Client: What is the target, and where does the binder sit?

Consultant: The target is NHP2-like protein 1, a small RNA-binding protein. The site spans its C-terminal helix and tail, another helix leading into a loop and strand, and a loop near the N-terminus.

Client: The target sequence is: MTEPEVNPKAYPLADATLTKTILDLVQQASNYKQLRKGANEATKTLNRGISEFIVMAADAEPLEIILHLPLLCEDKNVPYVFVRSKQALGRACGVSRPVIATSVTIKEGSQLKPQIQSVQMAIERLLV

The starting binder is a nanobody: QVQLQESGGGLVQAGGSLRLSCAASGNTSSINIMGWYRQAPGKEREFVASIGRSGYTNYADSVKGRFTISRDNAKNTVYLQMNSLKPEDTAVYYCAVSLRQRPFREANIDYWGQGTQVTVSS

This is the structural model for those sequences.
């Protein structure tokens, strides 16, 4: 039996295929200046109403340091999702350090809009 | 606070079609998932269909291929196109909304409509 080794509170968790799609989009968002890195920056984007979606790392130690983000996302009606690895998220953000939370931000006329919408829909599918 | 107004129910012969509508008013910017449940007399309320803010749709197995859910975010309205209706589709149909990113389950529904009767005669 191959049970997830991930904390159940890291919900919803992206599978391997969706994780690759999310991390590729995170890297593109960084290149297009549509990315904020860190739990505090993610919080600011949610409070300012400028977040398209939030990505968190399920292996944050301890996970509790980012668990206010799901609650805030729910209050602001912003999609959110966990990926397994803070190291992978950090690489997608273009840094050599782990990253436990990111925010992909709203940009009018962004060329990334189709991919952002596809990820938002894929997150909705996880809730079935 | 959200109010839901259903319309489009009625009496129809088997094989026929109906289109249900549910318009939301009030604090509609907080709505995440919209959908439909139904309840036949003497039975538990059951899931029919849901649609998320980004357009992901989900259907009960008993209605797949016959029912289509759609959503107009600008009007805060959800629609259920019901084709090839059967007598077993007879029920009160309830509009349901969820304000949060959670599985669309009866326990997670934040607001319910008053229900609209659909009767399919043989």

How do they meet?

Consultant: All structures and outcomes here are computed predictions, with no experiment to confirm them. Numbering runs sequentially along each chain, without an antibody scheme. The binder's CDR1 loop meets target Asn77, CDR2 lies against the helix around Glu124, and CDR3 reaches Tyr11, Glu74, Tyr80 and Leu127. Each trial mutates the binder and is compared with the reference, the best design so far.

Client: What does glutamine 101 to histidine do in CDR3?

Consultant: It gives a poorer predicted binder. Gln101 hydrogen-bonds to the backbone of target Tyr80 and rests against Tyr80 and Leu127. Histidine adds contact with Glu74 and Pro79 but loses that bond, and the binder's Gly55 loses its bond to Glu124. Extra contact apparently cannot replace well-placed hydrogen bonds.

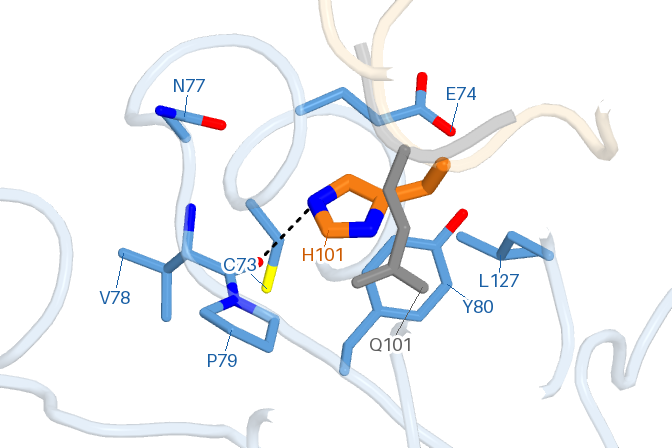
Glutamine 101 to histidine, with the old side chain gray, the new one orange, and target residues including Tyr80 and Leu127 blue. Dashes in these pictures mark polar contacts in a single prediction; some don't hold up in repeat predictions, and the text doesn't count them.

Client: And glycine 55 to aspartate, in CDR2?

Consultant: The modelled interface deteriorates sharply, and the binder has no reliable placement. The backbone of Gly55 hydrogen-bonds to target Glu124. Aspartate might repel that acid or strain a turn suited to glycine, though neither can be confirmed.

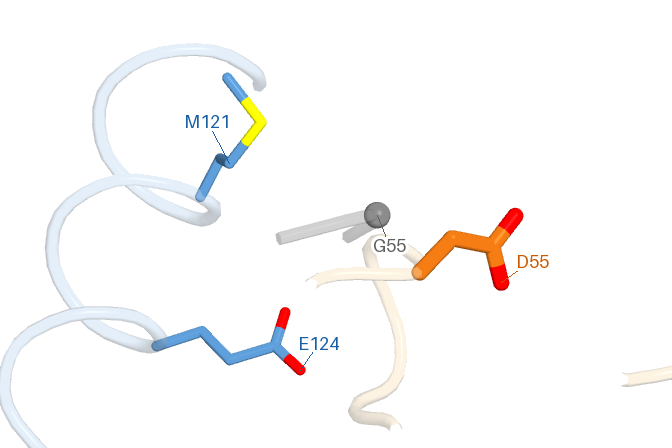
Glycine 55 to aspartate, with target Met121 and Glu124.

Client: What about its neighbor, serine 54 to phenylalanine?

Consultant: The modelled interaction gets much stronger, and this becomes the reference. Serine touches target Gln120 and Glu124, bonding to Glu124 through both side chain and backbone. Phenylalanine gives up the side-chain bond, keeps the rest, and also reaches Pro79 and Met121. Covering that partly nonpolar surface seems worth more than the hydroxyl's bond.

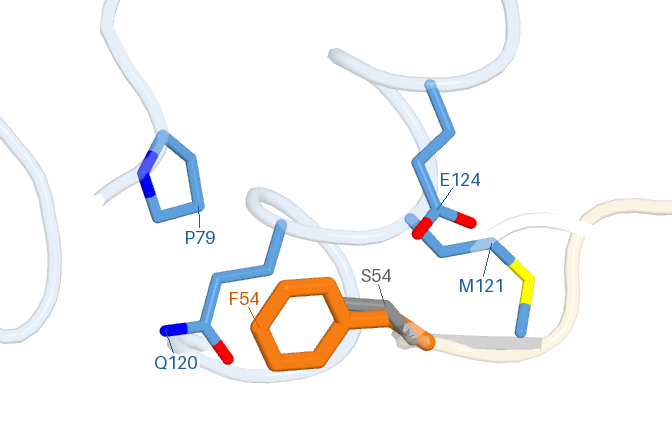
Serine 54 to phenylalanine, with target Pro79, Gln120, Met121 and Glu124.

Client: How does glutamine 101 to asparagine fare?

Consultant: It is predicted to destabilize the complex greatly. Asparagine still touches target Tyr80 and Leu127, but the bond to the Tyr80 backbone disappears, probably because the amide sits on an arm one carbon shorter. The binder also loses a bond from Arg53 to Asn77, and Pro103 leaves Tyr11.

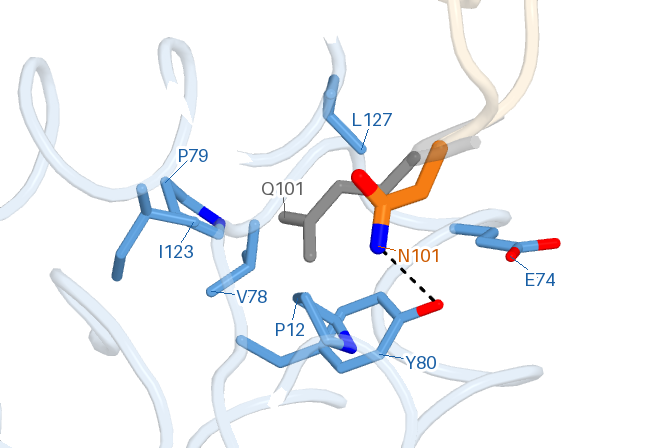
Glutamine 101 to asparagine, with target residues including Pro79, Tyr80 and Leu127.

Client: What happens with alanine 107 to glutamate, further along CDR3?

Consultant: Predicted binding is essentially unchanged, so the reference stays. Neither side chain has a lasting contact with the target. A salt bridge appears between binder Arg102 and target Glu74, but brings no evident benefit.

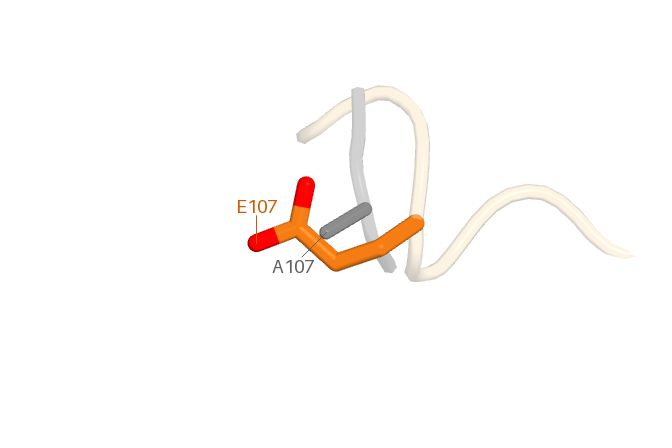
Alanine 107 to glutamate, with no target residue near enough to draw.

Client: Suppose CDR1 takes serine 29 to aspartate together with isoleucine 33 to proline?

Consultant: The modelled interaction gets weaker. Ser29 has a backbone bond to target Asn77, which aspartate only grazes, and proline loses the contact of Ile33 with Leu127. The binder's Ile31 and Arg53 give up their bonds to Asn77 while Ser30 and Asn32 form new ones. That rearrangement may be less favorable, but neither mutation can be blamed individually.

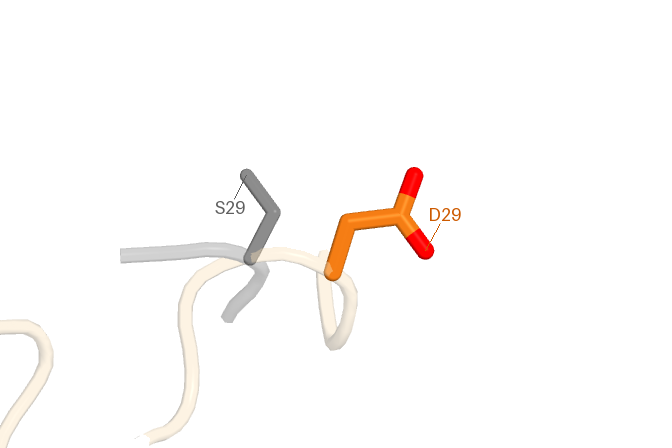
Serine 29 to aspartate, with no target residue close enough to show.

Client: What does phenylalanine 54 to aspartate do?

Consultant: The result is a far poorer predicted binder, whose position on the target is uncertain. The ring that covers target Pro79, Gln120, Met121 and Glu124 gives way to a short, charged group. Lost nonpolar contact and repulsion from Glu124 are both plausible causes.

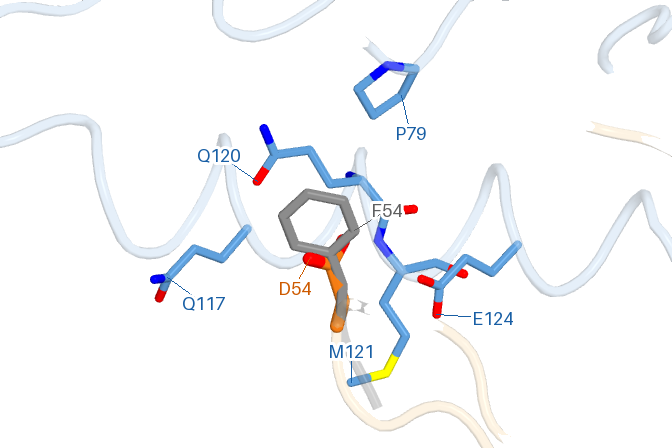
Phenylalanine 54 to aspartate, laid onto the earlier design's pose, with target residues including Pro79, Gln120 and Glu124.

Client: And isoleucine 33 to valine with tyrosine 56 to isoleucine?

Consultant: The modelled interface improves, and both enter the reference. Valine drops the contact with target Leu127. In CDR2, Ile56 lets go of Val128 but keeps tyrosine's contacts with Met121, Glu124 and Arg125, including the backbone bond to Glu124. Meanwhile, binder Gln101 gains a backbone bond to Glu74, and Arg102 meets Tyr11. The smaller side chains may let CDR3 settle closer, though their contributions cannot be separated.

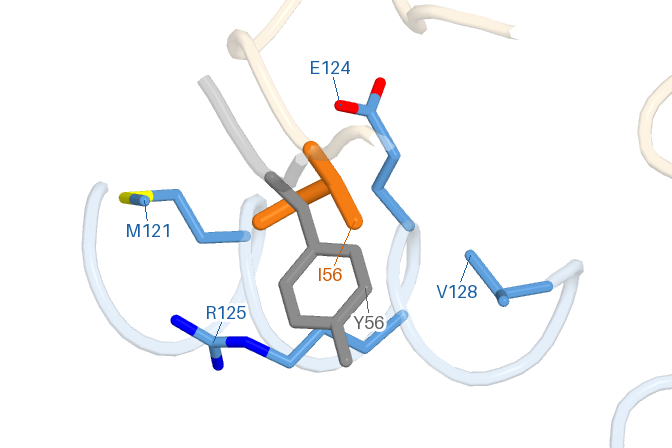
Tyrosine 56 to isoleucine, with target Met121, Glu124, Arg125 and Val128.

Client: What comes of glycine 52 to histidine plus arginine 100 to lysine?

Consultant: Together they are predicted to destabilize the complex severely, and the binder docks differently. In CDR2, Gly52 only brushes target Glu124, whereas histidine in the new pose touches Leu71 and bonds to Glu74. In CDR3, lysine loses the contact of Arg100 with Glu74. The original pose may lack room for a ring at 52, but the pair leaves that unproven.

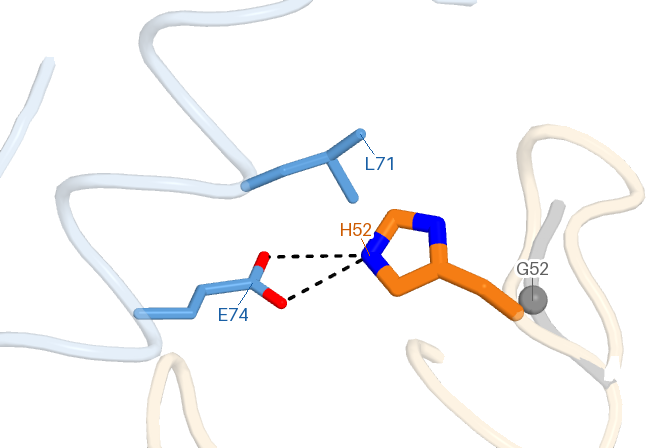
Glycine 52 to histidine, with the old binder laid onto the new pose, beside target Leu71 and Glu74.

Client: What about arginine 105 to isoleucine, in CDR3?

Consultant: This makes a better predicted binder and is carried forward. Neither residue touches the target consistently, although binder Asn58 gains a hydrogen bond to the backbone of target Val128. The effect may be indirect, through loop shape; contacts at 105 do not explain it.

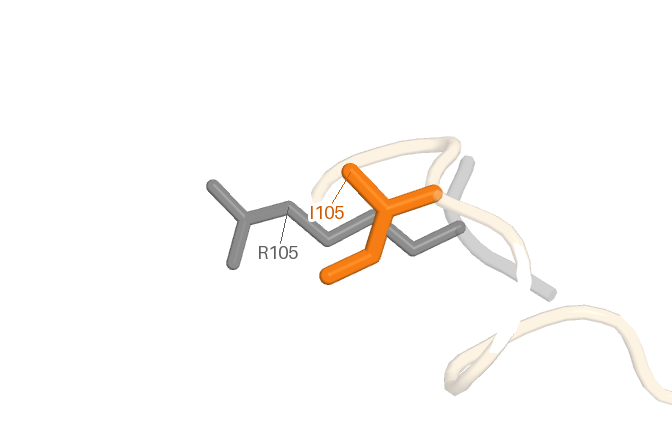
Arginine 105 to isoleucine, with no target residue within drawing range.

Client: How does phenylalanine 54 to aspartate behave in this reference?

Consultant: The modelled interaction again gets much weaker, with no trustworthy docking position. Phe54 here lies against target Pro79, Gln120 and Glu124. The intervening mutations apparently do nothing to make an acid acceptable beside Glu124.

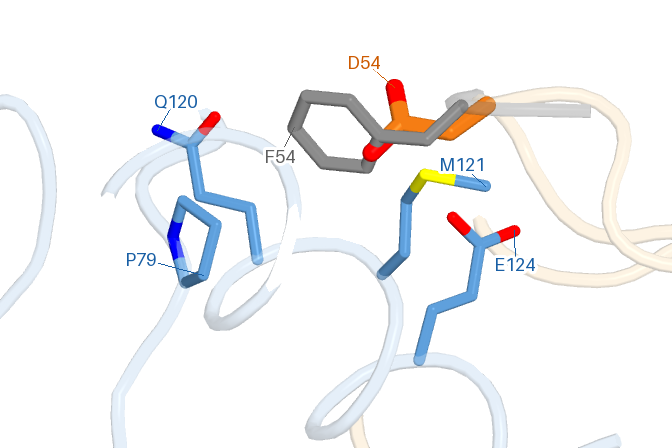
Phenylalanine 54 to aspartate, with target Pro79, Gln120, Met121 and Glu124.

Client: And arginine 100 to serine?

Consultant: The modelled interface is about as good as before, and the reference stands. Arg100 forms a salt bridge with target Glu74 in the starting design, but now merely leans on it. Serine hardly reaches Glu74, suggesting that this contact and the positive charge contribute little.

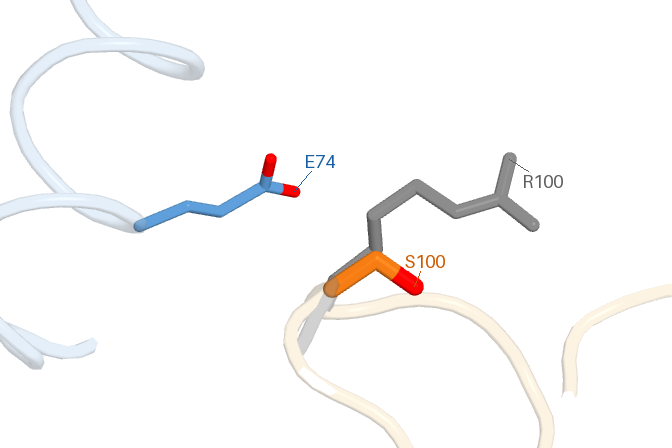
Arginine 100 to serine, with target Glu74.

Client: What does phenylalanine 54 to tyrosine change?

Consultant: Predicted binding holds roughly level, so phenylalanine stays. Tyrosine keeps the contacts with target Pro79, Gln120 and Glu124, including the backbone bond, although binder Ile31 and Arg53 each lose a bond to Asn77. The shared aromatic ring seems to be what counts.

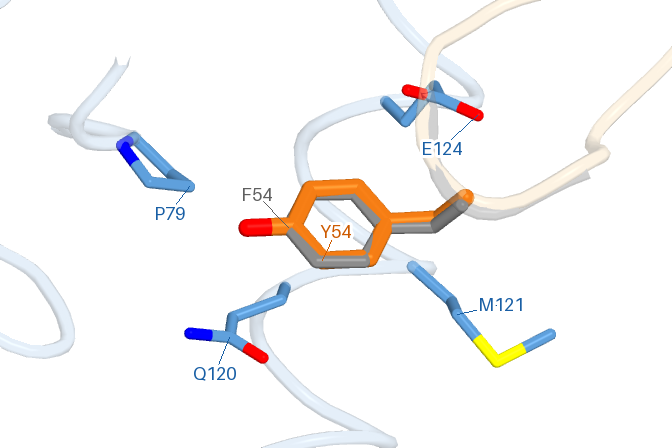
Phenylalanine 54 to tyrosine, with target Pro79, Gln120, Met121 and Glu124.

Client: What happens with glutamine 101 to glycine?

Consultant: The modelled interface deteriorates badly. In this reference, the Gln101 side chain bonds to the backbones of target Val78 and Tyr80 and nestles against Pro79, Tyr80 and Leu127. Glycine retains only the main-chain bond to Glu74, and CDR1 loses bonds to Asp75 and Asn77. Along with histidine and asparagine, this suggests that glutamine's reach and amide geometry both matter.

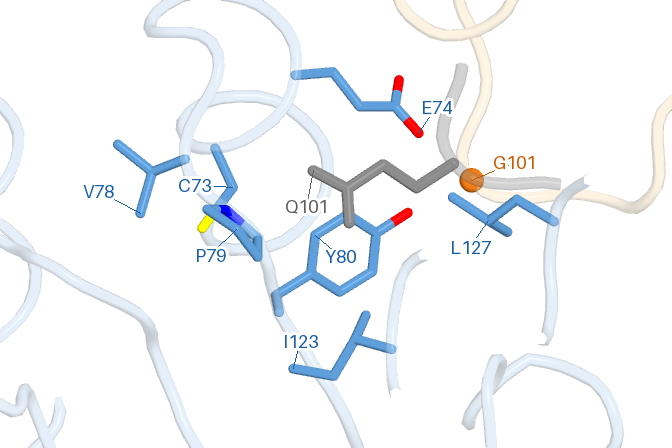
Glutamine 101 to glycine, with target residues including Val78, Pro79, Tyr80 and Leu127.

Client: And next door, arginine 102 to leucine?

Consultant: The modelled interaction is neither stronger nor weaker to any real degree, and the reference is kept. Both side chains lie against target Tyr11, so a hydrocarbon surface appears sufficient, with or without the charge.

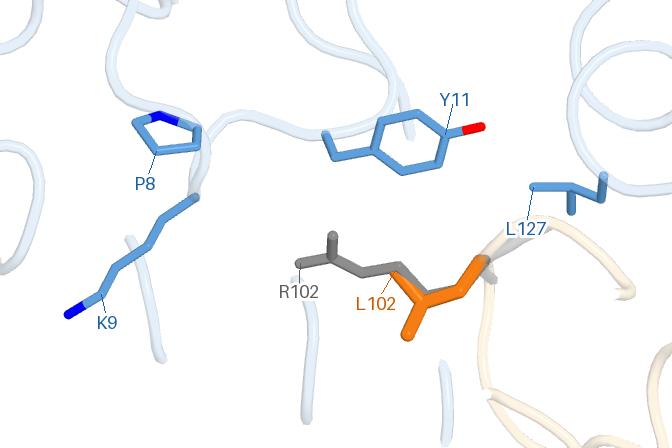
Arginine 102 to leucine, with target Pro8, Lys9, Tyr11 and Leu127.

Client: How about isoleucine 56 to asparagine?

Consultant: That yields a poorer predicted binder. Asparagine adds hydrogen bonds to target Glu124, Arg125 and the Met121 backbone, but loses isoleucine's snug contact with Met121, and binder Phe104 comes away from Val128. Polar groups must shed water to pair up, so the new bonds may be worth less than the nonpolar contact they replace.

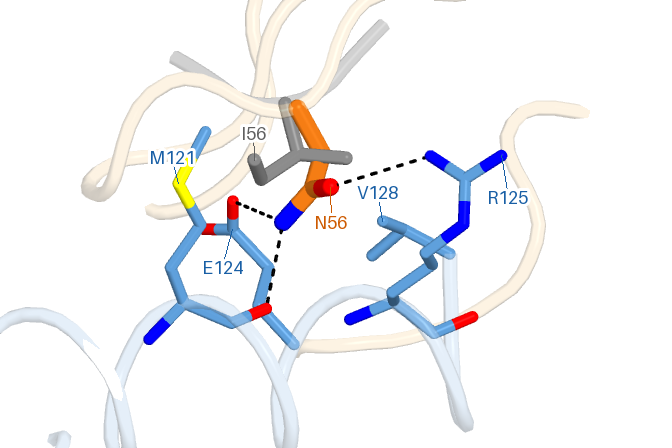
Isoleucine 56 to asparagine, with target Met121, Glu124, Arg125 and Val128.

Client: What of arginine 100 to glutamine with phenylalanine 104 to tyrosine?

Consultant: The modelled interaction gets far weaker. Glutamine still touches target Glu74. In the same loop, Phe104 bonds backbone to backbone with target Leu127 and rests on Val128, while tyrosine holds neither contact. The binder's Val33 and Asn58 also lose Val128. Since position 100 tolerates serine, the added hydroxyl at 104 is the likelier cause, though it is not tested alone.

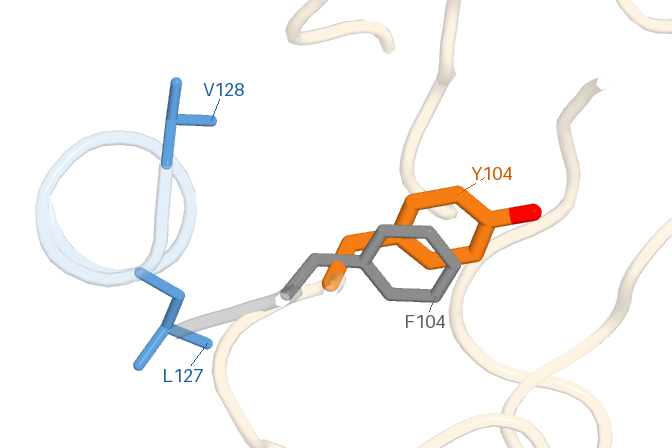
Phenylalanine 104 to tyrosine, with target Leu127 and Val128.

Client: Which design comes out best overall?

Consultant: The one combining isoleucine 33 to valine, serine 54 to phenylalanine, tyrosine 56 to isoleucine and arginine 105 to isoleucine. It is a far better predicted binder than the start, and its interface is modelled with confidence.

Its sequence is: QVQLQESGGGLVQAGGSLRLSCAASGNTSSINVMGWYRQAPGKEREFVASIGRFGITNYADSVKGRFTISRDNAKNTVYLQMNSLKPEDTAVYYCAVSLRQRPFIEANIDYWGQGTQVTVSS

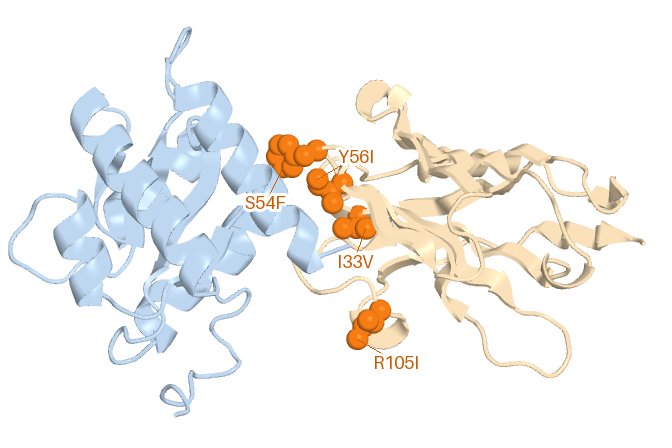
The whole final complex, with the target pale blue, the binder pale orange, and side chains that differ from the start as orange spheres.

Client: So what does this target want from a binder?

Consultant: The predictions favor an aromatic ring at binder position 54, against target Pro79, Gln120 and Glu124, and glutamine at 101, bonding to the backbones of Val78 and Tyr80. They favor isoleucine over asparagine at 56, beside Met121, and glycine at 55, where the CDR2 backbone grips Glu124. With less certainty, they support keeping Gly52, Phe104 against the target's tail, and the CDR1 bonds to Asn77. Isoleucine is preferred to arginine at 105 despite making no steady contact, while 100, 102 and 107 tolerate the single substitutions tried.

The predictions argue against acids at 54 or 55, shortening or replacing Gln101, and trading nonpolar contact at 56 for extra hydrogen bonds.